# Step by step through a minibinder interface on a polyketide cyclase

The target is a polyketide cyclase from Actinomycetes, possibly one domain of the full protein. The binder is a minibinder, a small helical protein of 77 residues.

Target sequence: MSEHSISASRVIDAPADAIFDVLTLPSRHKEIDGSGTVVSGDDQRIMQVGQVFVMNMNGEHMGGDYVMENTVSGYDENKLLAWKPKPQGAELEGWEWIWELEPQGPEATLVTETYSWEHASPASKKAVSFPLFEEHALEQSLERLASAVSYD

Starting binder sequence: MEKWTRLFLKTVEKYSPELGEEILREIERLIKQGKSEKEVVIEAFEAANDSPLLEKTPGKYSLMQILYEIYMYVASQ

Modelled complex:
Amino acid sequence: MSEHSISASRVIDAPADAIFDVLTLPSRHKEIDGSGTVVSGDDQRIMQVGQVFVMNMNGEHMGGDYVMENTVSGYDENKLLAWKPKPQGAELEGWEWIWELEPQGPEATLVTETYSWEHASPASKKAVSFPLFEEHALEQSLERLASAVSYD
Amino acid sequence: MEKWTRLFLKTVEKYSPELGEEILREIERLIKQGKSEKEVVIEAFEAANDSPLLEKTPGKYSLMQILYEIYMYVASQ
């Protein structure tokens, strides 16, 4: 773990392509969301670095409905998906979600979820003195992902 | 009190009335100094992040996550 990231891992009883299919379809992200702010997401599959996908959100802290724009920063089919989140209208920052898949067998995949701020601006790093997430929250997302894939 | 400052304070108060009182005092001081809403929200975020009261606040990670969404939006305006 780098000093500017936090990760959790889980072996999910599914092939890598089944897991990747959930991760690359933003309309499925509500199924793995633990925050309670995700309402819906794009029904277009993520296919390449530089693609932007939209999540429709709702939160009292934002006064109701708001939109997150996510820019894909890493893509390697069935192995890697990463994106940089930002609220619509904000500047792109270096905060990043990273999902890594490693087959353990034909029906089992090691999945690692990382939240990284390694490339966040110096101002953002200074403004935040501890990780915004804890490992337990990432573990819960992995559990929800395992459930989401099992019901396919 | 302007919209984003009010939303910020309401969010803090939901998680901790005690931290909310501290942040309200900081917001009021900043407003009297003539700070813009952008400056007030940025400084309130830093005050919340640095407060000893945060360590005993239930749900502190969730709180700081959603406050950071406000911060990112306001800072870019």
């Amino acid at each position: 773990m780098s000093e500017h990231s936090i990760s959790a891992s889980r072996v999910i009883d599914a092939p890598a392509d089944a897991i990747f299919d959930v991760l690359t379809l933003p309309s499925r992200h509500k199924e793995i969301d633990g925050s309670g702010t995700v309402v819906s997401g794009d029904d277009q599959r993520i296919m390449q670095v530089g693609q932007v996908f939209v999540m429709n959100m709702n939160g009292e802290h934002m006064g109701g409905d708001y939109v997150m724009e996510n820019t894909v920063s890493g893509y390697d089919e069935n192995k890697l998906l990463a994106w940089k989140p930002k609220p619509q209208g904000a500047e792109l920052e270096g905060w990043e979600w990273i999902w890594e898949l490693e087959p353990q067998g034909p029906e089992a995949t090691l999945v690692t979820e990382t939240y990284s701020w390694e490339h966040a601006s110096p101002a953002s790093k200074k403004a935040v003195s501890f990780p915004l997430f804890e490992e337990h929250a990432l573990e819960q997302s992995l559990e929800r992902l395992a459930s989401a894939v099992s019901y396919d | 009190m302007e919209k984003w400052t009010r939303l910020f304070l309401k969010t803090v108060e939901k998680y901790s009335p005690e931290l909310g009182e501290e942040i309200l005092r900081e917001i009021e001081r900043l407003i009297k100094q003539g700070k813009s809403e952008k400056e007030v929200v940025i400084e309130a975020f830093e005050a919340a992040n640095d407060s000893p009261l945060l360590e005993k606040t239930p749900g502190k990670y969730s709180l700081m996550q959603i406050l950071y969404e406000i911060y990112m939006y306001v800072a870019s305006q």

The site combines several kinds of surface. Strands supply target residues such as Gly63, Tyr66, Lys86 and Pro87, and a helix supplies Ala123, Ser124 and Ala127. Loops supply Glu60, His61, Met62 and Trp95, along with the stretch from Val128 to Glu134. The binder covered this surface mainly with helices 1 and 5, while helices 3 and 4 reached the region from target Ala127 to Phe130.

Both the structures and the verdicts on binding here are computed, the verdicts coming from how predicted interfaces score; nothing was measured. Each step applied one or two mutations to the current lead, meaning the design with the best prediction so far. The starting design was the first lead.

## Step 1: Trp4Tyr

This mutation replaced the tryptophan at position 4, on helix 1, with tyrosine. It was predicted to be damaging, so the current lead stayed as it was. Trp4 had packed against target Met62. The model did not place Tyr4 reliably, so its new contacts cannot be read. Tyrosine is smaller and more polar than tryptophan, which may have left Met62 less well covered.

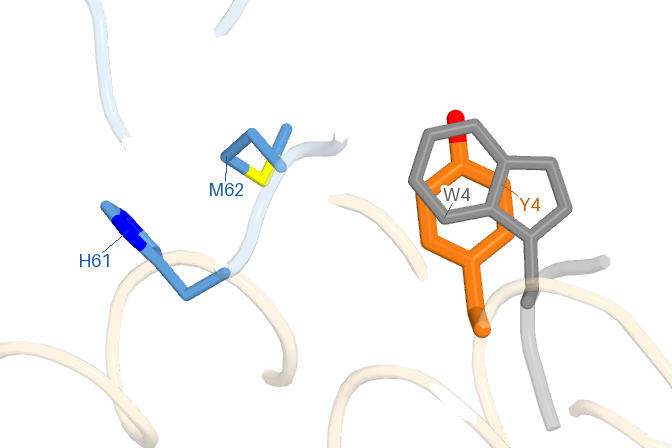
Close-up of Trp4Tyr near target His61 and Met62, with the old side chain in gray, the new one in orange and the target's residues in blue. Each close-up shows one of several predicted models, with close polar atoms joined by dashes; the text goes by what most predictions agree on, which may be fewer bonds.

## Step 2: Leu7Phe

One helical turn further along helix 1, leucine 7 became phenylalanine. The mutant was a poorer predicted binder, and the lead did not change. Leu7 had rested on target Gly63. The position of Phe7 was too uncertain to interpret, but an aromatic ring has a different shape from leucine's branched chain and probably fitted less well here.

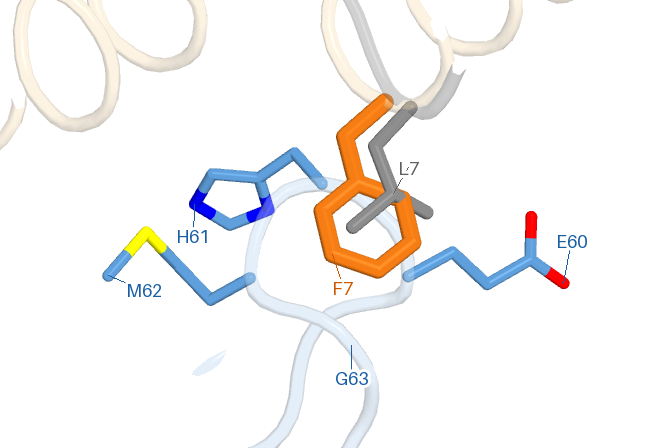
Close-up of Leu7Phe beside target Glu60, His61, Met62 and Gly63.

## Step 3: Ile70Tyr

Here isoleucine 70, on helix 5, was exchanged for tyrosine. The change was predicted to destabilize the complex and was not kept. Ile70 had made an apolar contact with target His61. No dependable placement emerged for Tyr70; its greater bulk and its polar hydroxyl are plausible reasons for the poorer prediction.

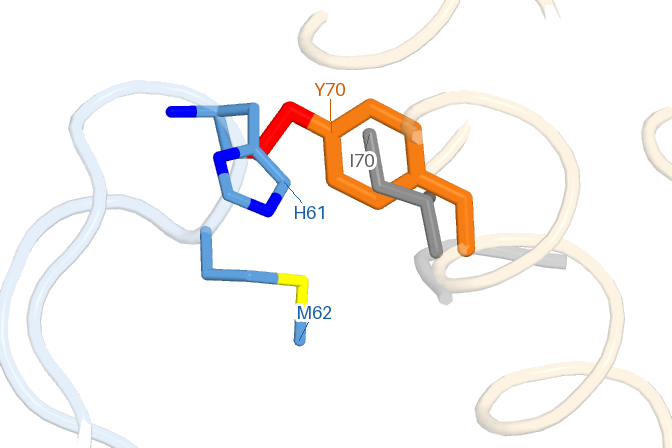
Close-up of Ile70Tyr near target His61 and Met62.

## Step 4: Lys at position 4, Trp4Lys

Position 4 on helix 1 was changed again, this time from tryptophan to lysine. This too was predicted to be damaging, and the current lead still carried Trp4. The original side chain had packed on target Met62, whereas the lysine could not be located with confidence. Lysine is charged and has no aromatic ring, so it was likely a weak substitute for tryptophan's broad apolar surface.

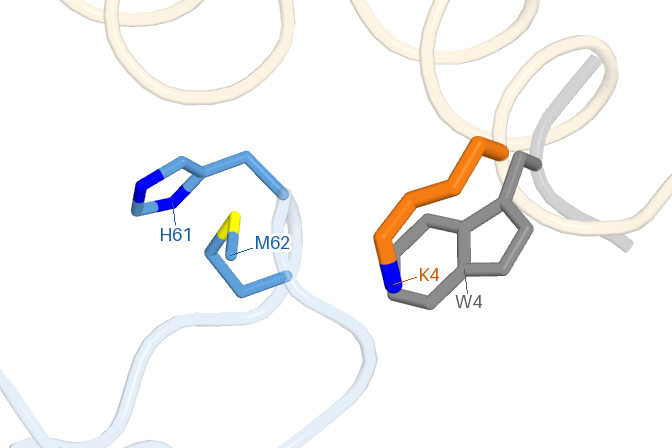
Close-up of Trp4Lys near target His61 and Met62.

## Step 5: Leu7Ile

Leucine 7, on helix 1, was replaced by isoleucine. The result was a poorer predicted binder, and Leu7 remained in the lead. The contact at stake was again the one with target Gly63, and the model gave no clear position for Ile7. The two side chains are equally greasy and equal in size, so the difference probably lies in shape, as isoleucine branches closer to the backbone.

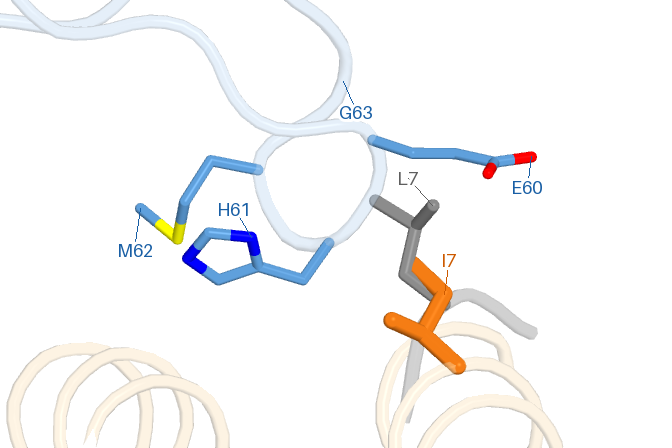
Close-up of Leu7Ile beside target Glu60, His61, Met62 and Gly63.

## Step 6: Tyr61His

This mutation put histidine in place of tyrosine 61, at the start of helix 5. It was predicted to be advantageous and became the current lead. Tyr61 had packed on target Phe130, Phe133 and Glu134. Binder His61 kept the contacts with Phe130 and Glu134, gave up Phe133, and gained a hydrogen bond from its side chain to the backbone of target Pro131. A smaller, more polar aromatic ring may suit this mixed surface better.

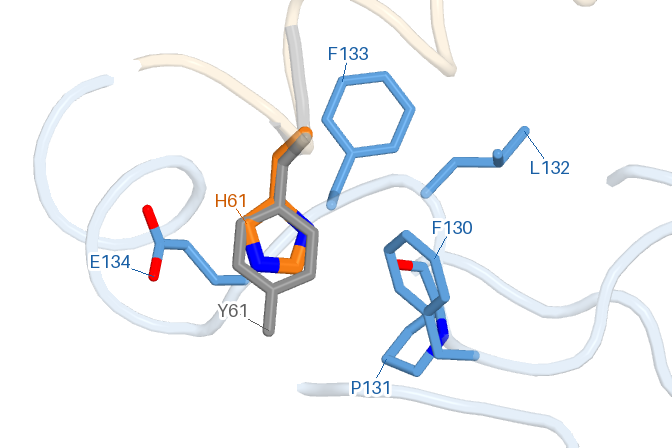
Close-up of Tyr61His beside target Phe130, Pro131, Leu132, Phe133 and Glu134.

## Step 7: Asn49Gly

Asparagine 49, near the end of helix 3, was cut back to glycine. The mutant was a better predicted binder and replaced the lead. That is surprising from the contacts alone. Asn49 had packed on target Val128 and hydrogen-bonded to Ser129 and to the backbone of Ala127, while Gly49 made only marginal contact with Ser129 and Phe130. Elsewhere, binder Met72 gained packing on target Lys86, and Tyr73 on Gly89. Glycine is often well accepted near helix ends, which may have helped, but the contacts do not settle the matter.

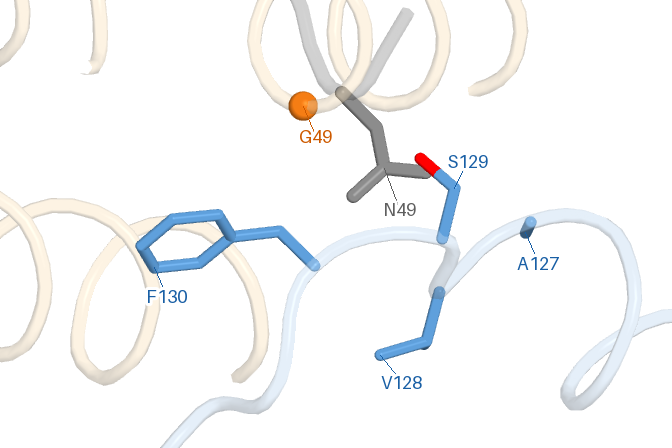
Close-up of Asn49Gly beside target Ala127, Val128, Ser129 and Phe130.

## Step 8: Tyr73Gly

Tyrosine 73, late in helix 5, was also changed to glycine. This was predicted to be strongly damaging, and the lead kept its tyrosine. Tyr73 had packed on target Gly89. Glycine has no side chain to replace that contact, and it tends to loosen a helix, so either effect could have contributed. The model was not certain enough about the mutated position to separate them.

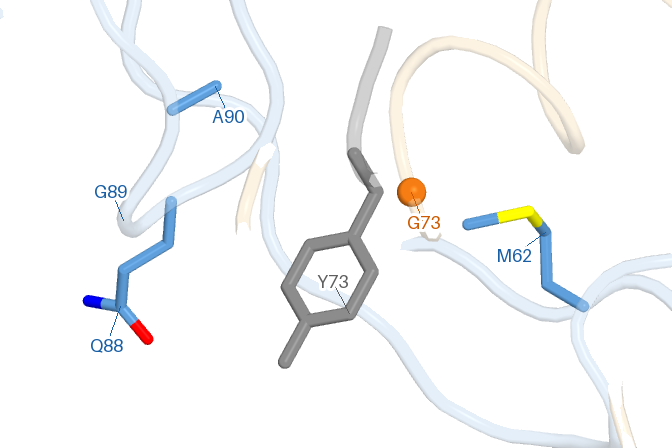
Close-up of Tyr73Gly near target Met62, Gln88, Gly89 and Ala90.

## Step 9: Gln65Asn

In the middle of helix 5, glutamine 65 was shortened to asparagine. The mutation was predicted to destabilize the complex, so Gln65 was retained. The glutamine side chain had hydrogen-bonded to the backbone of target Leu132 while packing on Leu132 and Phe133. Asn65 kept only the contact with Phe133. Both side chains carry the same amide group, so the shorter reach is the likely cause.

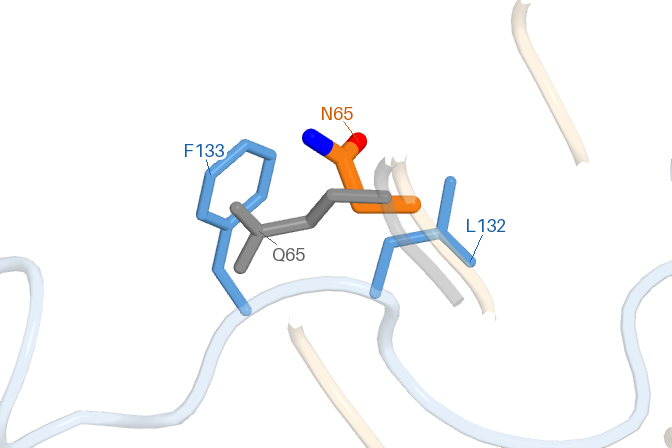
Close-up of Gln65Asn beside target Leu132 and Phe133.

## Step 10: Tyr68Phe

Tyrosine 68, on helix 5, lost its hydroxyl by becoming phenylalanine. The mutation was predicted to be tolerated, with essentially no change, and the current lead was left alone. Tyr68 had hydrogen-bonded to target Trp95 and packed on Trp95, Val128 and Leu132. Phe68 lost the hydrogen bond but kept all three packing contacts, which suggests that the ring mattered more than the hydroxyl.

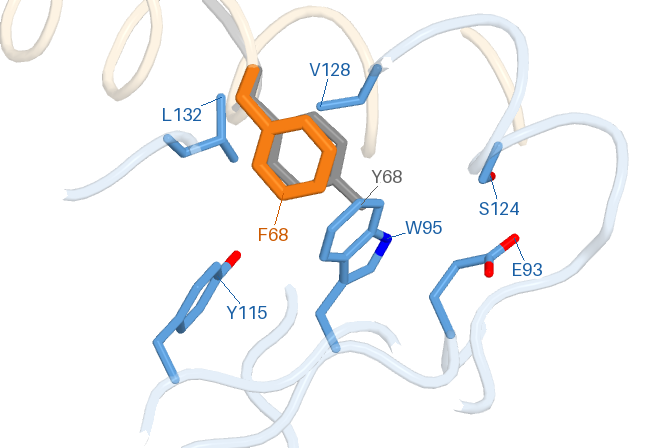
Close-up of Tyr68Phe among target Glu93, Trp95, Tyr115, Ser124, Val128 and Leu132.

## Step 11: Ile66Leu

Also on helix 5, isoleucine 66 was changed to leucine. This was predicted to stabilize the complex by a large margin, and the mutant became the current lead. The contacts explain little of it: both side chains packed on target His61, and binder Tyr73 even lost its contact with Gly89. Leucine's different branching may have improved the fit, though that remains a guess.

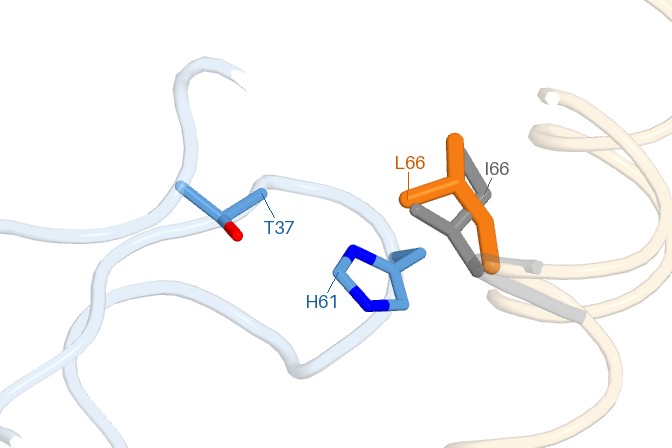
Close-up of Ile66Leu beside target Thr37 and His61.

## Step 12: Leu7Ile + Ile70Leu

This step paired leucine 7 to isoleucine on helix 1 with isoleucine 70 to leucine on helix 5. Together they made a poorer predicted binder, and neither was kept. Leu7 had packed on target His61 and Gly63, and Ile7 held only His61. At position 70, the contact moved from His61 to Met62. Leu7Ile had already been unfavorable alone in an earlier lead, but the share due to Ile70Leu cannot be separated.

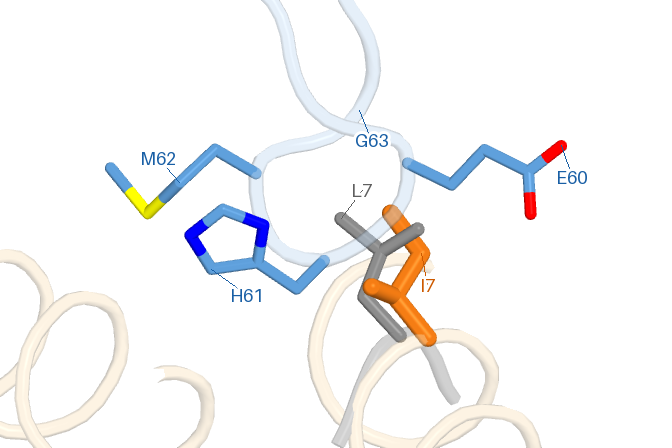
Close-up of Leu7Ile beside target Glu60, His61, Met62 and Gly63.

## Step 13: Leu66Phe + Glu69Ile

Two helix 5 residues changed at once: leucine 66 to phenylalanine and glutamate 69 to isoleucine. The pair was predicted to be damaging, and the lead was unchanged. Phe66 kept the contact with target His61 and added Thr37. Glu69 had hydrogen-bonded to target His61 and Tyr66 and packed on Tyr66; Ile69 instead packed on His61, Met62 and Pro87. An isoleucine side chain cannot form hydrogen bonds, so their loss may have outweighed the added packing, though the pair hides each mutation's share.

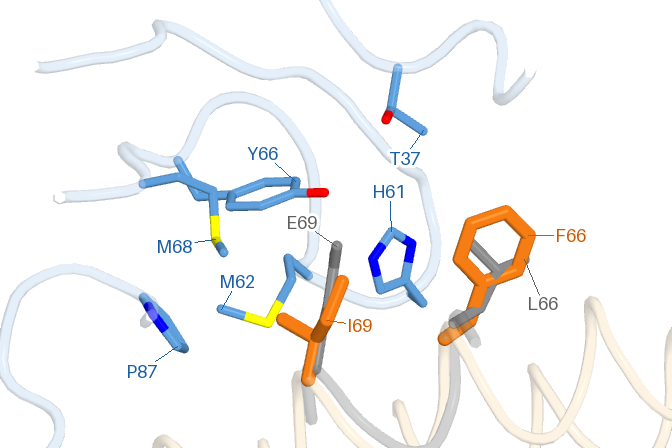
Close-up of Leu66Phe and Glu69Ile near target Thr37, His61, Met62, Tyr66, Met68 and Pro87.

## Step 14: Phe45Tyr + Glu69Lys

Phenylalanine 45, on helix 3, became tyrosine while glutamate 69, on helix 5, became lysine. This combination was predicted to be severely damaging and was dropped. Tyr45 exchanged packing on target Val128 for Phe130, kept Ala127, and added a hydrogen bond to the backbone of Ala127. Lys69 lost the hydrogen bonds to target His61 and Tyr66, packing on Tyr66 and Met68 instead. New contacts also appeared elsewhere, including a salt bridge from binder Glu46 to target Lys126. Reversing the charge at position 69 is a plausible cause, but the pair does not isolate it.

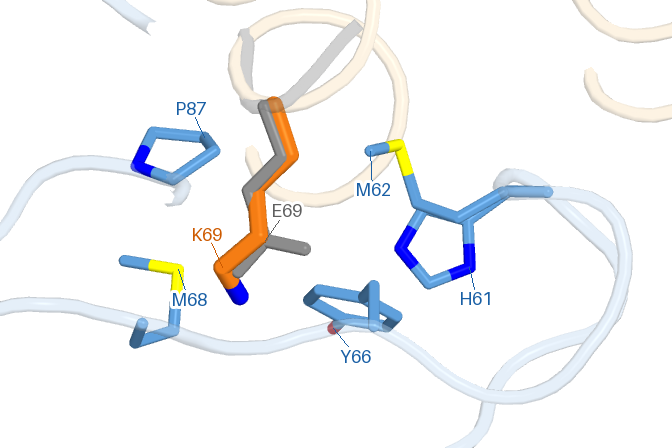
Close-up of Glu69Lys near target His61, Met62, Tyr66, Met68 and Pro87.

## Step 15: Trp4Tyr + His61Gly

Tryptophan 4 was changed to tyrosine once more, now together with histidine 61 to glycine. The double mutant was a far poorer predicted binder, so the current lead held. Tyr4 made only slight contact with target Met62, and Gly61 hardly met Leu132 and Glu134, on which binder His61 had packed. Binder Gln65 also lost its contacts with Leu132, and Met72 its packing on Lys86. New contacts from Phe45 and Glu46 did not compensate. Both mutations removed side-chain bulk, which probably hurt, but their shares are unknown.

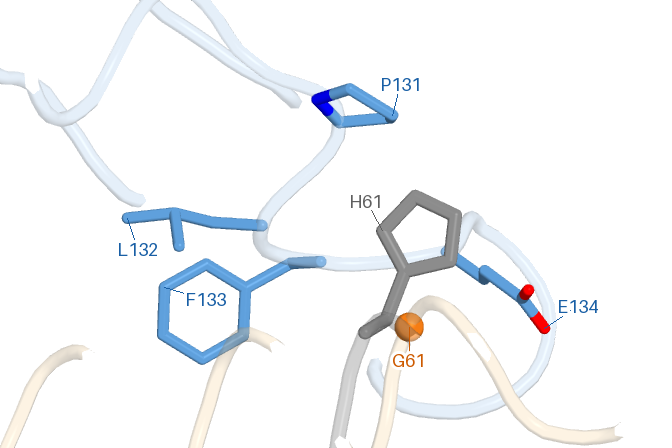
Close-up of His61Gly beside target Pro131, Leu132, Phe133 and Glu134.

## Step 16: Ser62Glu + Tyr68Phe

On helix 5, serine 62 became glutamate and tyrosine 68 became phenylalanine. Together they were predicted to be advantageous, and the double mutant became the current lead. Neither Ser62 nor Glu62 held a lasting contact with the target. Phe68 again lost the hydrogen bond to target Trp95 while still packing on Trp95, Val128 and Leu132. Tyr68Phe alone had been neutral in an earlier lead, so the contacts do not show where the gain came from.

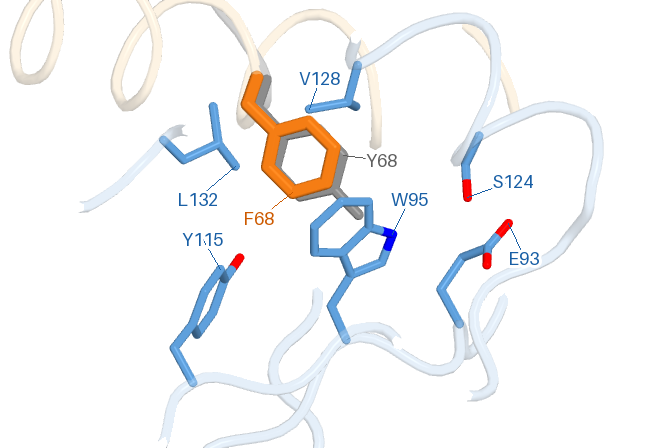
Close-up of Tyr68Phe among target Glu93, Trp95, Tyr115, Ser124, Val128 and Leu132.

## The best design

The lead after Step 16 was the overall best, and it was a far better predicted binder than the starting design. It carried Tyr61His, Asn49Gly, Ile66Leu, Ser62Glu and Tyr68Phe.

Best binder sequence: MEKWTRLFLKTVEKYSPELGEEILREIERLIKQGKSEKEVVIEAFEAAGDSPLLEKTPGKHELMQLLFEIYMYVASQ

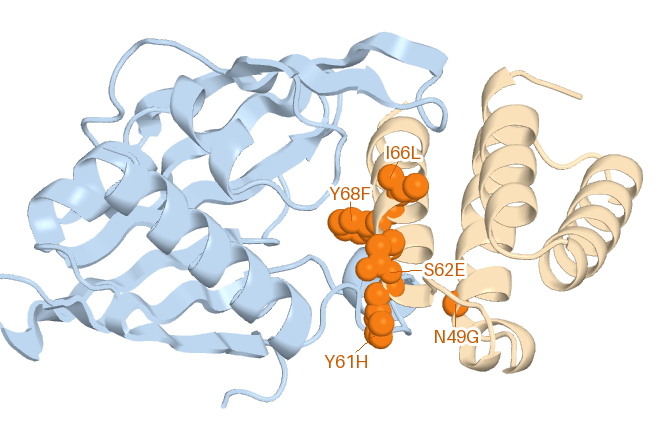
The whole complex, with the target in pale blue, the binder in pale orange and the side chains that differ from the start as orange spheres.

## What this target wants from a binder

The predictions favor an apolar patch facing target His61, Met62 and Gly63. Position 4 favored tryptophan over tyrosine or lysine, and position 7 favored leucine over phenylalanine or isoleucine. Position 66 strongly favored leucine over isoleucine; phenylalanine fared worse there, but only in a pair. Position 70 favored isoleucine over tyrosine, with leucine less certain because it was also tested in a pair.

Polar groups appear useful at particular points. Gln65 reaches the backbone of target Leu132, and shortening it was unfavorable. Glu69 hydrogen-bonds to target His61 and Tyr66, and both designs that replaced it were predicted to be worse, though each carried a second mutation. At position 61, histidine was preferred to tyrosine, and glycine looked poor in a pair.

Position 68 needs an aromatic ring to pack on target Trp95, Val128 and Leu132, as far as these tests show, and the hydroxyl seems dispensable. Glycine was favorable at position 49 yet strongly unfavorable at position 73, so losing a side chain is not good or bad in itself. What the predictions advise against is trimming large side chains that cover the target, altering the shape of the well-fitted apolar ones, and giving up Glu69 for a greasy or positively charged residue.